Student: The target is an Asn/Gln amidotransferase domain-containing protein from Sterolibacteriaceae, possibly just one domain of it: MAYSIDSKVGELLDNAAPRAVIDNLMPELATNPQIGMARGMSLKMIAGFSGGKITKEMLAAVNDELQKL

The starting binder is an antibody Fv: VH: QVQLPESGPRLVKPSETLSLTCSVSGESITNDFNQWTWIRQHPGKGLEWIGNIHYSGTTNYSPSLKTRLTISIDTSKNQFYLRLNSATAADTAVYYCARHLIEPEDEEKIISGMDVWGQGTTVTVSS VL: DIVMTQSPLSLPVTPGEPASISCRSSQSLLNLFVMDSLDWYLQKPGQSPQLLIYLASNRASGVPDRFSGSGSGTYFTLKISRVEAEDVGVYYCMQSVQFPFTFGQGTKVEIK

Backbone model:
Amino acid sequence: MAYSIDSKVGELLDNAAPRAVIDNLMPELATNPQIGMARGMSLKMIAGFSGGKITKEMLAAVNDELQKL
Amino acid sequence: QVQLPESGPRLVKPSETLSLTCSVSGESITNDFNQWTWIRQHPGKGLEWIGNIHYSGTTNYSPSLKTRLTISIDTSKNQFYLRLNSATAADTAVYYCARHLIEPEDEEKIISGMDVWGQGTTVTVSS
Amino acid sequence: DIVMTQSPLSLPVTPGEPASISCRSSQSLLNLFVMDSLDWYLQKPGQSPQLLIYLASNRASGVPDRFSGSGSGTYFTLKISRVEAEDVGVYYCMQSVQFPFTFGQGTKVEIK
Repeated sequence: MAYSIDSKVGELLDNAAPRAVIDNLMPELATNPQIGMARGMSLKMIAGFSGGKITKEMLAAVNDELQKL
Repeated sequence: QVQLPESGPRLVKPSETLSLTCSVSGESITNDFNQWTWIRQHPGKGLEWIGNIHYSGTTNYSPSLKTRLTISIDTSKNQFYLRLNSATAADTAVYYCARHLIEPEDEEKIISGMDVWGQGTTVTVSS
Repeated sequence: DIVMTQSPLSLPVTPGEPASISCRSSQSLLNLFVMDSLDWYLQKPGQSPQLLIYLASNRASGVPDRFSGSGSGTYFTLKISRVEAEDVGVYYCMQSVQFPFTFGQGTKVEIK
């Protein structure tokens, strides 16, 4: 159980398995050109600043898939 | 206090490689929240973003320069570098390094921006 | 590339009076944090640029409160409530929502 929504987004995007989860469940994040600037923030932190675009339901779904890895 | 002195040759011949060093003092270059950045300013002109590097090695380059451009980092020396191949007179400029920060201060506030700049170094490309 | 257009390009001022600089972007600057990724920088004569405002409206550390930023989306304004002699230089807006990051042309503020 190496990944969760508390993982840094840089780590999630640099590793094939968690990257695939992000690409599938949060394509808006994966295609955001600023993601390279946010590498040190966790996915949970990013969701907190998203103004509701990343919902608790989306976050829970991603966390479930990340924890299966 | 963080300082970012630039160094390197001030005169570069056409077709040769422009190489600059930014030495980071006052903090470790291995910071998750920083993008180490190169900016240039042509004589009498405005600012142009060149590119950046995260200490993990991830880079982003200006498309107009990317075929000639390499930005690299040496964490053991606390330095990052600019290499611009096949220099021309159009590359004559003052070159700055800068720290571009994006860091959560708390749950509701992000601090960001290029908050620390080097003093700049003038590079002339001339025969 | 996102084009950043500043107005005016030259702004002669009298100390003690207000000044205003506008910056328009060719695309929305709203970032993934639902904040406008628009910075303002001042380059005083003979100096490196310095950060004044980040994320459209936040003053950087040590910046006097006579500087304020506002706007959203594609139109932004930097205001100096009462210009001082030390405020002369070239002001640049910059977007950091999309690579390549791009600057406005600059607004030169000088004493009349």

Where do they meet?

Tutor: Every structure and binding change here is a computer prediction, not a laboratory measurement. H: and L: mark the antibody's heavy and light chains, each numbered sequentially, and unprefixed residues belong to the target. The site includes helical Gln34, Met37 and Phe49, with Arg39 and Met41 in a loop. Both chains gather around Met37, while CDR-H3 and CDR-L1 share Phe49.

Student: What happens with L:L32W and L:F99D? L:Leu32 rests on Asn32 and Gln34, and L:Phe99 on Met37.

Tutor: Computed binding is essentially unchanged, so the starting design stays. L:Trp32 reaches a pocket lined by Leu29, Ile35, Ile46 and Ile54, and its backbone hydrogen-bonds to Gln34 and Lys53. L:Asp99 makes no lasting contact. Filling the pocket may offset the lost packing on Met37.

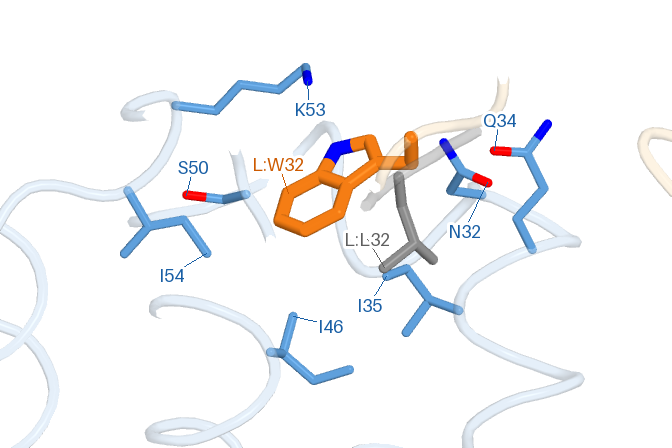
L:L32W near Ile35, Ile46 and Ile54, with the old side chain gray, the new one orange and target residues blue. Here and below, any dashes link polar atoms that lie close in one sampled model; only those that persist from model to model count as bonds in the text.

Student: And H:D106W with H:I110L? In CDR-H3, H:Asp106 grazes Phe49 and H:Ile110 packs against it.

Tutor: This mutant is predicted to boost binding and becomes the best design so far. H:Leu110 touches Met41 as well as Phe49, while H:Trp106 has no stable contact. Leucine branches farther from the backbone, which may help it span both hydrophobic residues, though the replacements aren't separated here.

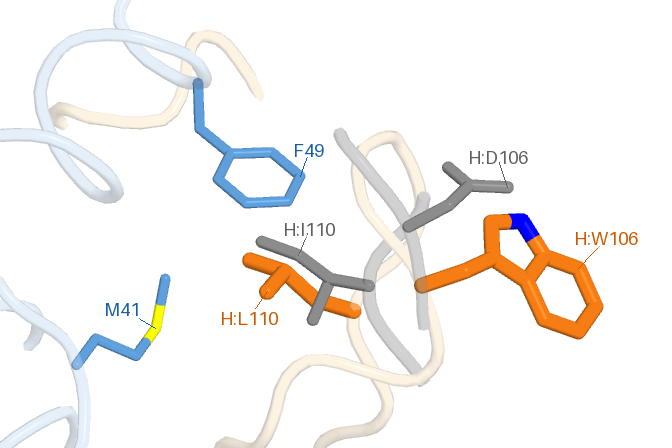
H:I110L and H:D106W with Met41 and Phe49.

Student: What about H:L110I with L:F101I? H:Leu110 spans Met41 and Phe49, and L:Phe101 in CDR-L3 covers Pro33 and Met37.

Tutor: Computed binding goes down, and neither is kept. H:Ile110 loses Met41, and L:Ile101 loses Pro33. That fits a preference for leucine at H:110, but either loss could matter.

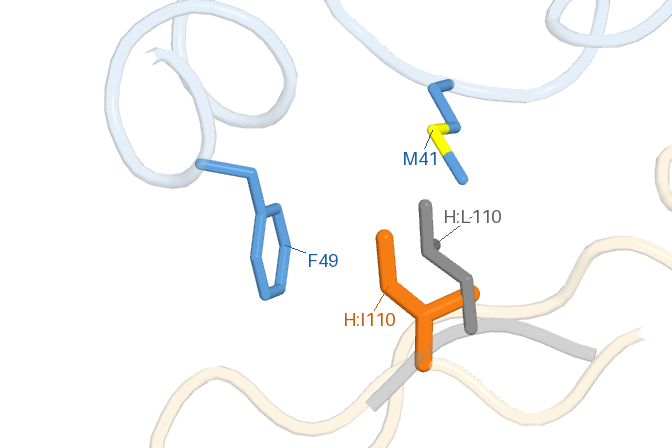
H:L110I beside Met41 and Phe49.

Student: How do L:V34T and L:Q98F fare? L:Val34 lies against Ser50, and L:Gln98 brushes Pro33.

Tutor: They score below the best design so far. L:Thr34 keeps Ser50 and L:Phe98 packs on Pro33, so their own contacts don't explain it. Elsewhere, L:Asn31 loses a hydrogen bond to Gln34, which might contribute.

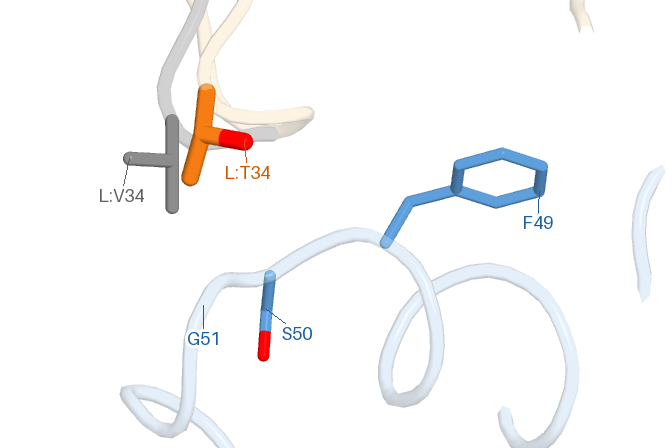
L:V34T near Phe49, Ser50 and Gly51.

Student: Take H:H100F with L:F33L. H:His100 sits on Met37, and L:Phe33 on Gln34, Ile46 and Phe49.

Tutor: The pair is computed to be unfavorable and is dropped. H:Phe100 hardly reaches Met37, and L:Leu33 holds Ile46 and Phe49 but not Gln34. Thinner packing at both positions is a plausible cause.

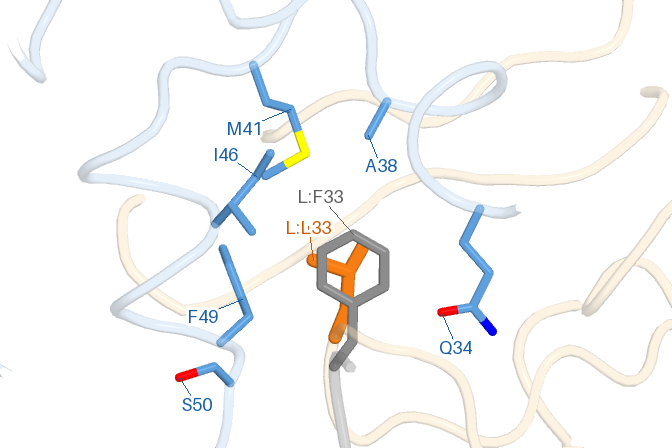
L:F33L among Gln34, Ile46 and Phe49.

Student: What do H:T58K and L:L32F do? H:Thr58 in CDR-H2 only skims Asp14 and Arg39, while L:Leu32 now touches Asn32 and Ile35.

Tutor: Computed binding goes up, making this the best design so far. H:Lys58 forms a salt bridge with Asp14. L:Phe32 fills the pocket of Leu29, Ile35, Ile46 and Ile54, with backbone hydrogen bonds to Gln34 and Lys53. Opposite charges and a buried ring could both help. Tryptophan made the same contacts without a net gain, but it came with L:F99D.

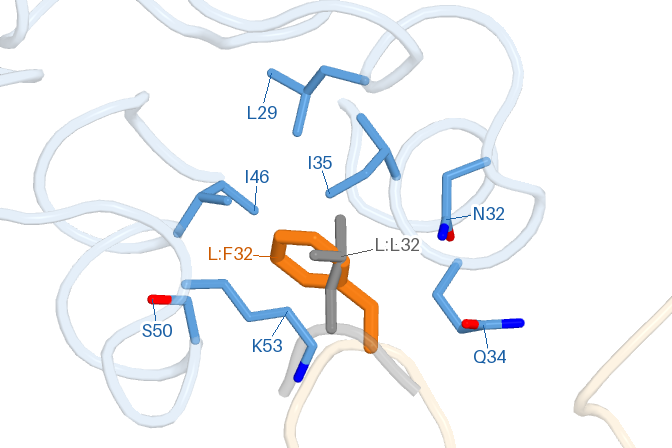
L:L32F with Leu29, Ile35, Ile46 and Lys53.

Student: Suppose we make L:F32G and L:F99S. L:Phe32 occupies that pocket, and L:Phe99 contacts Pro33 and Met37.

Tutor: The mutant scores far below the best design so far. L:Gly32 retains only the backbone bond to Lys53, and L:Ser99 touches only Pro33. Glycine has no side chain to fill the pocket, so the loss probably reflects exposed hydrophobic surface there and at Met37.

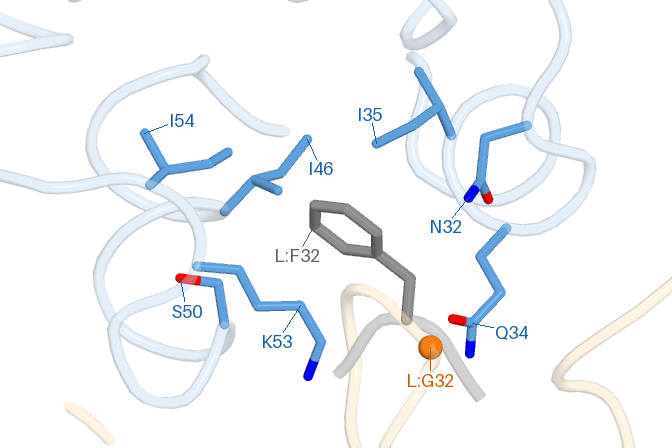
L:F32G with Ile35, Ile46, Lys53 and Ile54.

Student: How about H:H54Y, L:S96G and L:F101L together? H:His54 leans on Arg39, L:Ser96 grazes Gln34, and L:Phe101 packs on Met37.

Tutor: They are computed to be favorable, and all three are carried forward. H:Tyr54 keeps Arg39, adds Met37 and hydrogen-bonds to the backbone of Gly36. L:Gly96 and L:Leu101 only brush Met37. The tyrosine's longer reach is the most visible explanation, although the smaller light-chain residues may contribute.

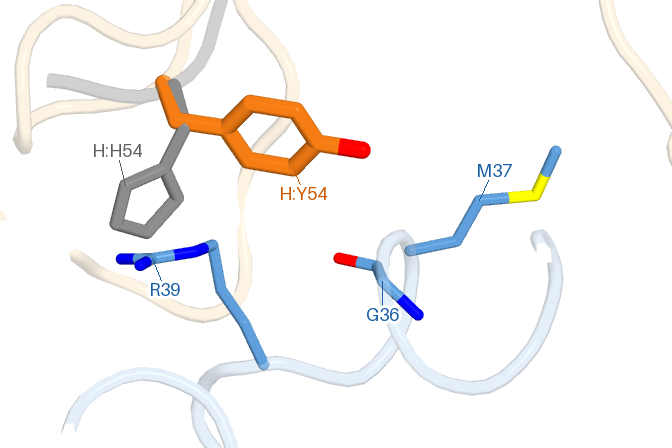
H:H54Y beside Gly36, Met37 and Arg39.

Student: And L:F33L with L:L101A? L:Phe33 now meets Ala38, Ile46 and Phe49, while L:Leu101 just reaches Met37.

Tutor: These are predicted to diminish binding sharply, so both are discarded. L:Leu33 loses Ala38, and L:Ala101 has no consistent contact. Both mutants with L:Leu33 score lower, suggesting that the broader ring fits better. Alanine may also leave a gap beside Met37.

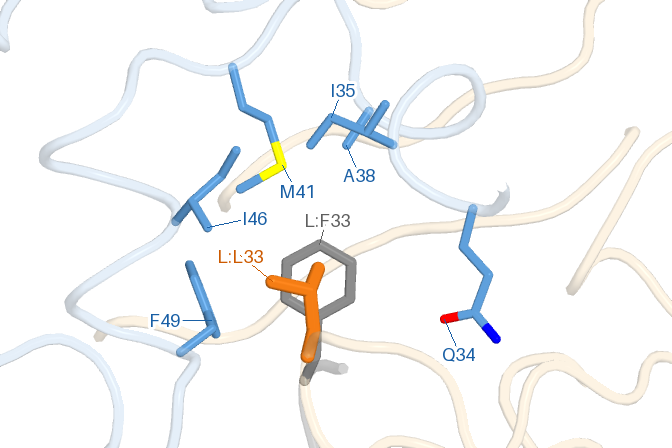
L:F33L near Ala38, Ile46 and Phe49.

Student: What of H:Y54F and H:K58R? H:Tyr54 bonds to Gly36 and packs on Met37 and Arg39, and H:Lys58 pairs with Asp14.

Tutor: The mutant scores about level with the best design so far, which stays. H:Phe54 loses the hydrogen bond but keeps the packing, so the ring may matter more than the hydroxyl. H:Arg58 preserves the salt bridge, though its positive charge lies close to that of Arg39.

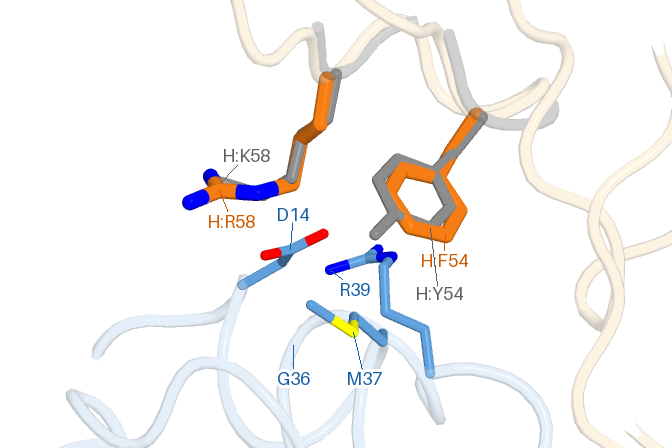
H:Y54F and H:K58R with Asp14, Gly36, Met37 and Arg39.

Student: Consider H:L110A with L:F99W. H:Leu110 covers Met41 and Phe49, and L:Phe99 covers Met37.

Tutor: Computed binding goes down steeply, and the pair is rejected. The complex can't be placed with confidence, so its contacts are unknown. Alanine may be too short to span Met41 and Phe49, or tryptophan too bulky beside Met37.

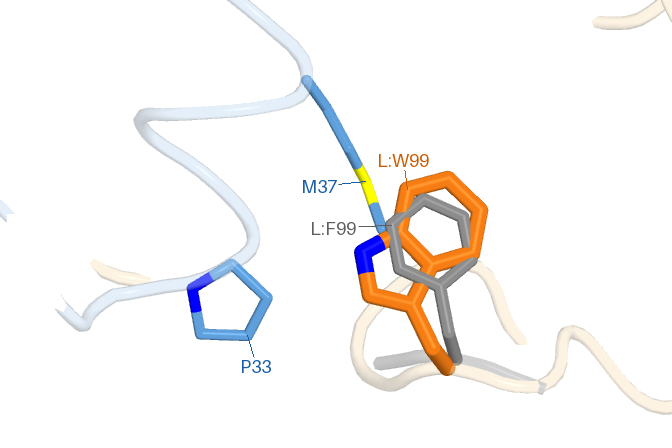
L:F99W near Pro33 and Met37, with the mutant laid onto the earlier design's pose.

Student: What follows from H:S56Y, L:N31Y and L:V97P? H:Ser56 hydrogen-bonds to Arg39. L:Asn31 packs on Gln34, which also bonds to the backbone of L:Val97.

Tutor: The combination is computed to be strongly unfavorable and is set aside. No reliable binding arrangement emerges, so reasons are tentative. Proline lacks a backbone NH and constrains the loop, while either tyrosine could crowd a spot that held a small polar residue.

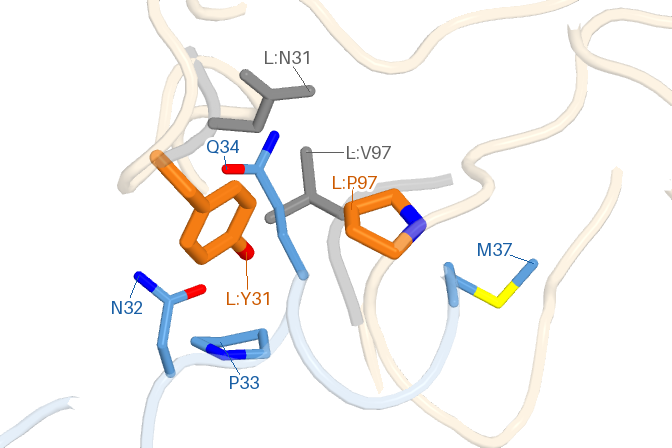
L:V97P and L:N31Y around Pro33, Gln34 and Met37.

Student: And H:F33N with L:V34G? H:Phe33 in CDR-H1 lies over Gly40 and Met41, and L:Val34 skims Ser50, Gly51 and Lys53.

Tutor: The mutant scores below the best design so far and isn't kept. H:Asn33 makes only glancing contact with Gly40 and Met41, and L:Gly34 has no dependable contact. A flat ring probably covers that glycine-containing loop better than a small polar amide.

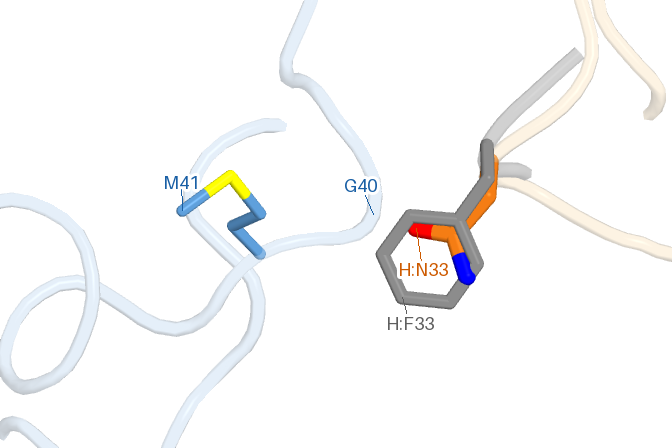
H:F33N beside Gly40 and Met41.

Student: What happens with H:L110Y and L:F33Y? H:Leu110 contacts Met41 and Phe49, and L:Phe33 contacts Ala38, Ile46 and Phe49.

Tutor: They are predicted to diminish binding greatly, and neither is retained. The pose is too uncertain to read contacts from. Both positions face Phe49, so added bulk may crowd it, or a hydroxyl may be buried without a partner.

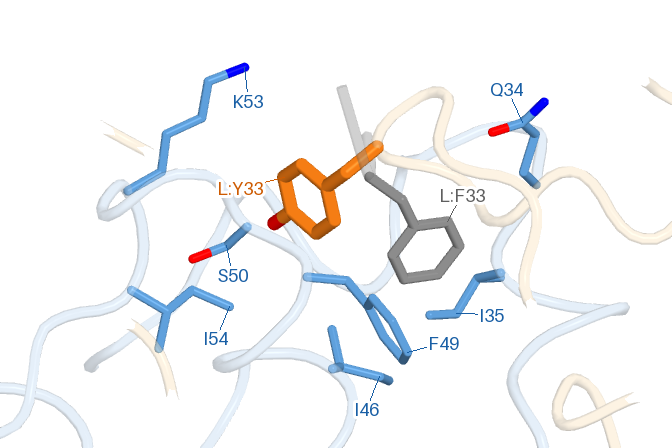
L:F33Y near Ile35, Ile46 and Phe49.

Student: How about H:E108L with L:N31G? H:Glu108 grazes Phe49, and L:Asn31 rests on Gln34.

Tutor: Computed binding goes down, so the best design so far stands. H:Leu108 merely brushes Gly48 and Phe49, and L:Gly31 brushes Gln34 and Lys53. L:Val97 also loses its backbone bond to Gln34. A looser hold on Gln34 may be responsible.

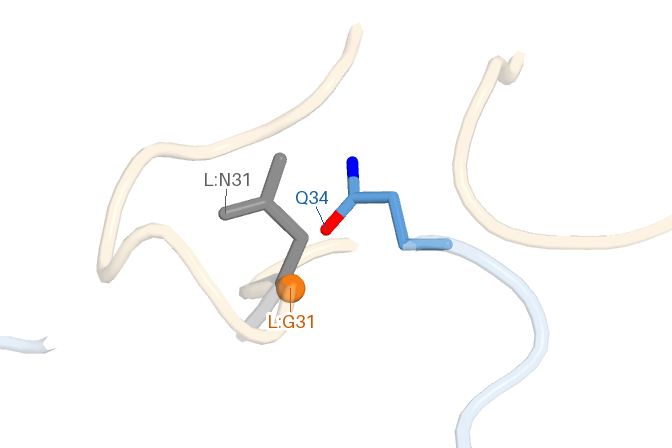
L:N31G beside Gln34.

Student: Which design comes out best overall?

Tutor: It carries H:H54Y, H:T58K, H:D106W, H:I110L, L:L32F, L:S96G and L:F101L, and scores far above the start, with a confidently predicted interface: VH: QVQLPESGPRLVKPSETLSLTCSVSGESITNDFNQWTWIRQHPGKGLEWIGNIYYSGKTNYSPSLKTRLTISIDTSKNQFYLRLNSATAADTAVYYCARHLIEPEWEEKLISGMDVWGQGTTVTVSS VL: DIVMTQSPLSLPVTPGEPASISCRSSQSLLNFFVMDSLDWYLQKPGQSPQLLIYLASNRASGVPDRFSGSGSGTYFTLKISRVEAEDVGVYYCMQGVQFPLTFGQGTKVEIK

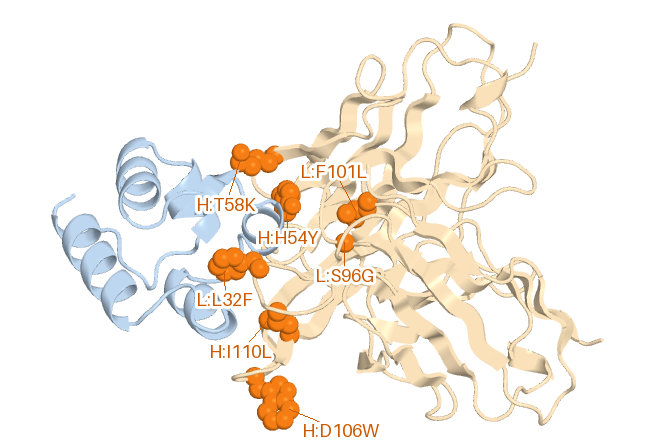
The whole final complex, with the target pale blue, the binder pale orange and side chains that differ from the start as orange spheres.

Student: So what does this target want from a binder?

Tutor: The replacements came in groups, so individual preferences are inferences. The predictions favor closely fitted hydrophobic side chains: phenylalanine at L:32 in the Leu29, Ile35, Ile46 and Ile54 pocket, phenylalanine at L:33 against Ile46 and Phe49, and leucine at H:110 across Met41 and Phe49. They also favor rings at H:33 over Gly40, H:54 beside Met37 and Arg39, and L:99 on Met37.

Around that core, they favor a positive charge at H:58 for Asp14, and keeping H:Ser56 at Arg39 and L:Asn31 and L:Val97 at Gln34. They argue against trading the core residues for small or polar ones, enlarging those facing Phe49, and disturbing the contacts with Gln34.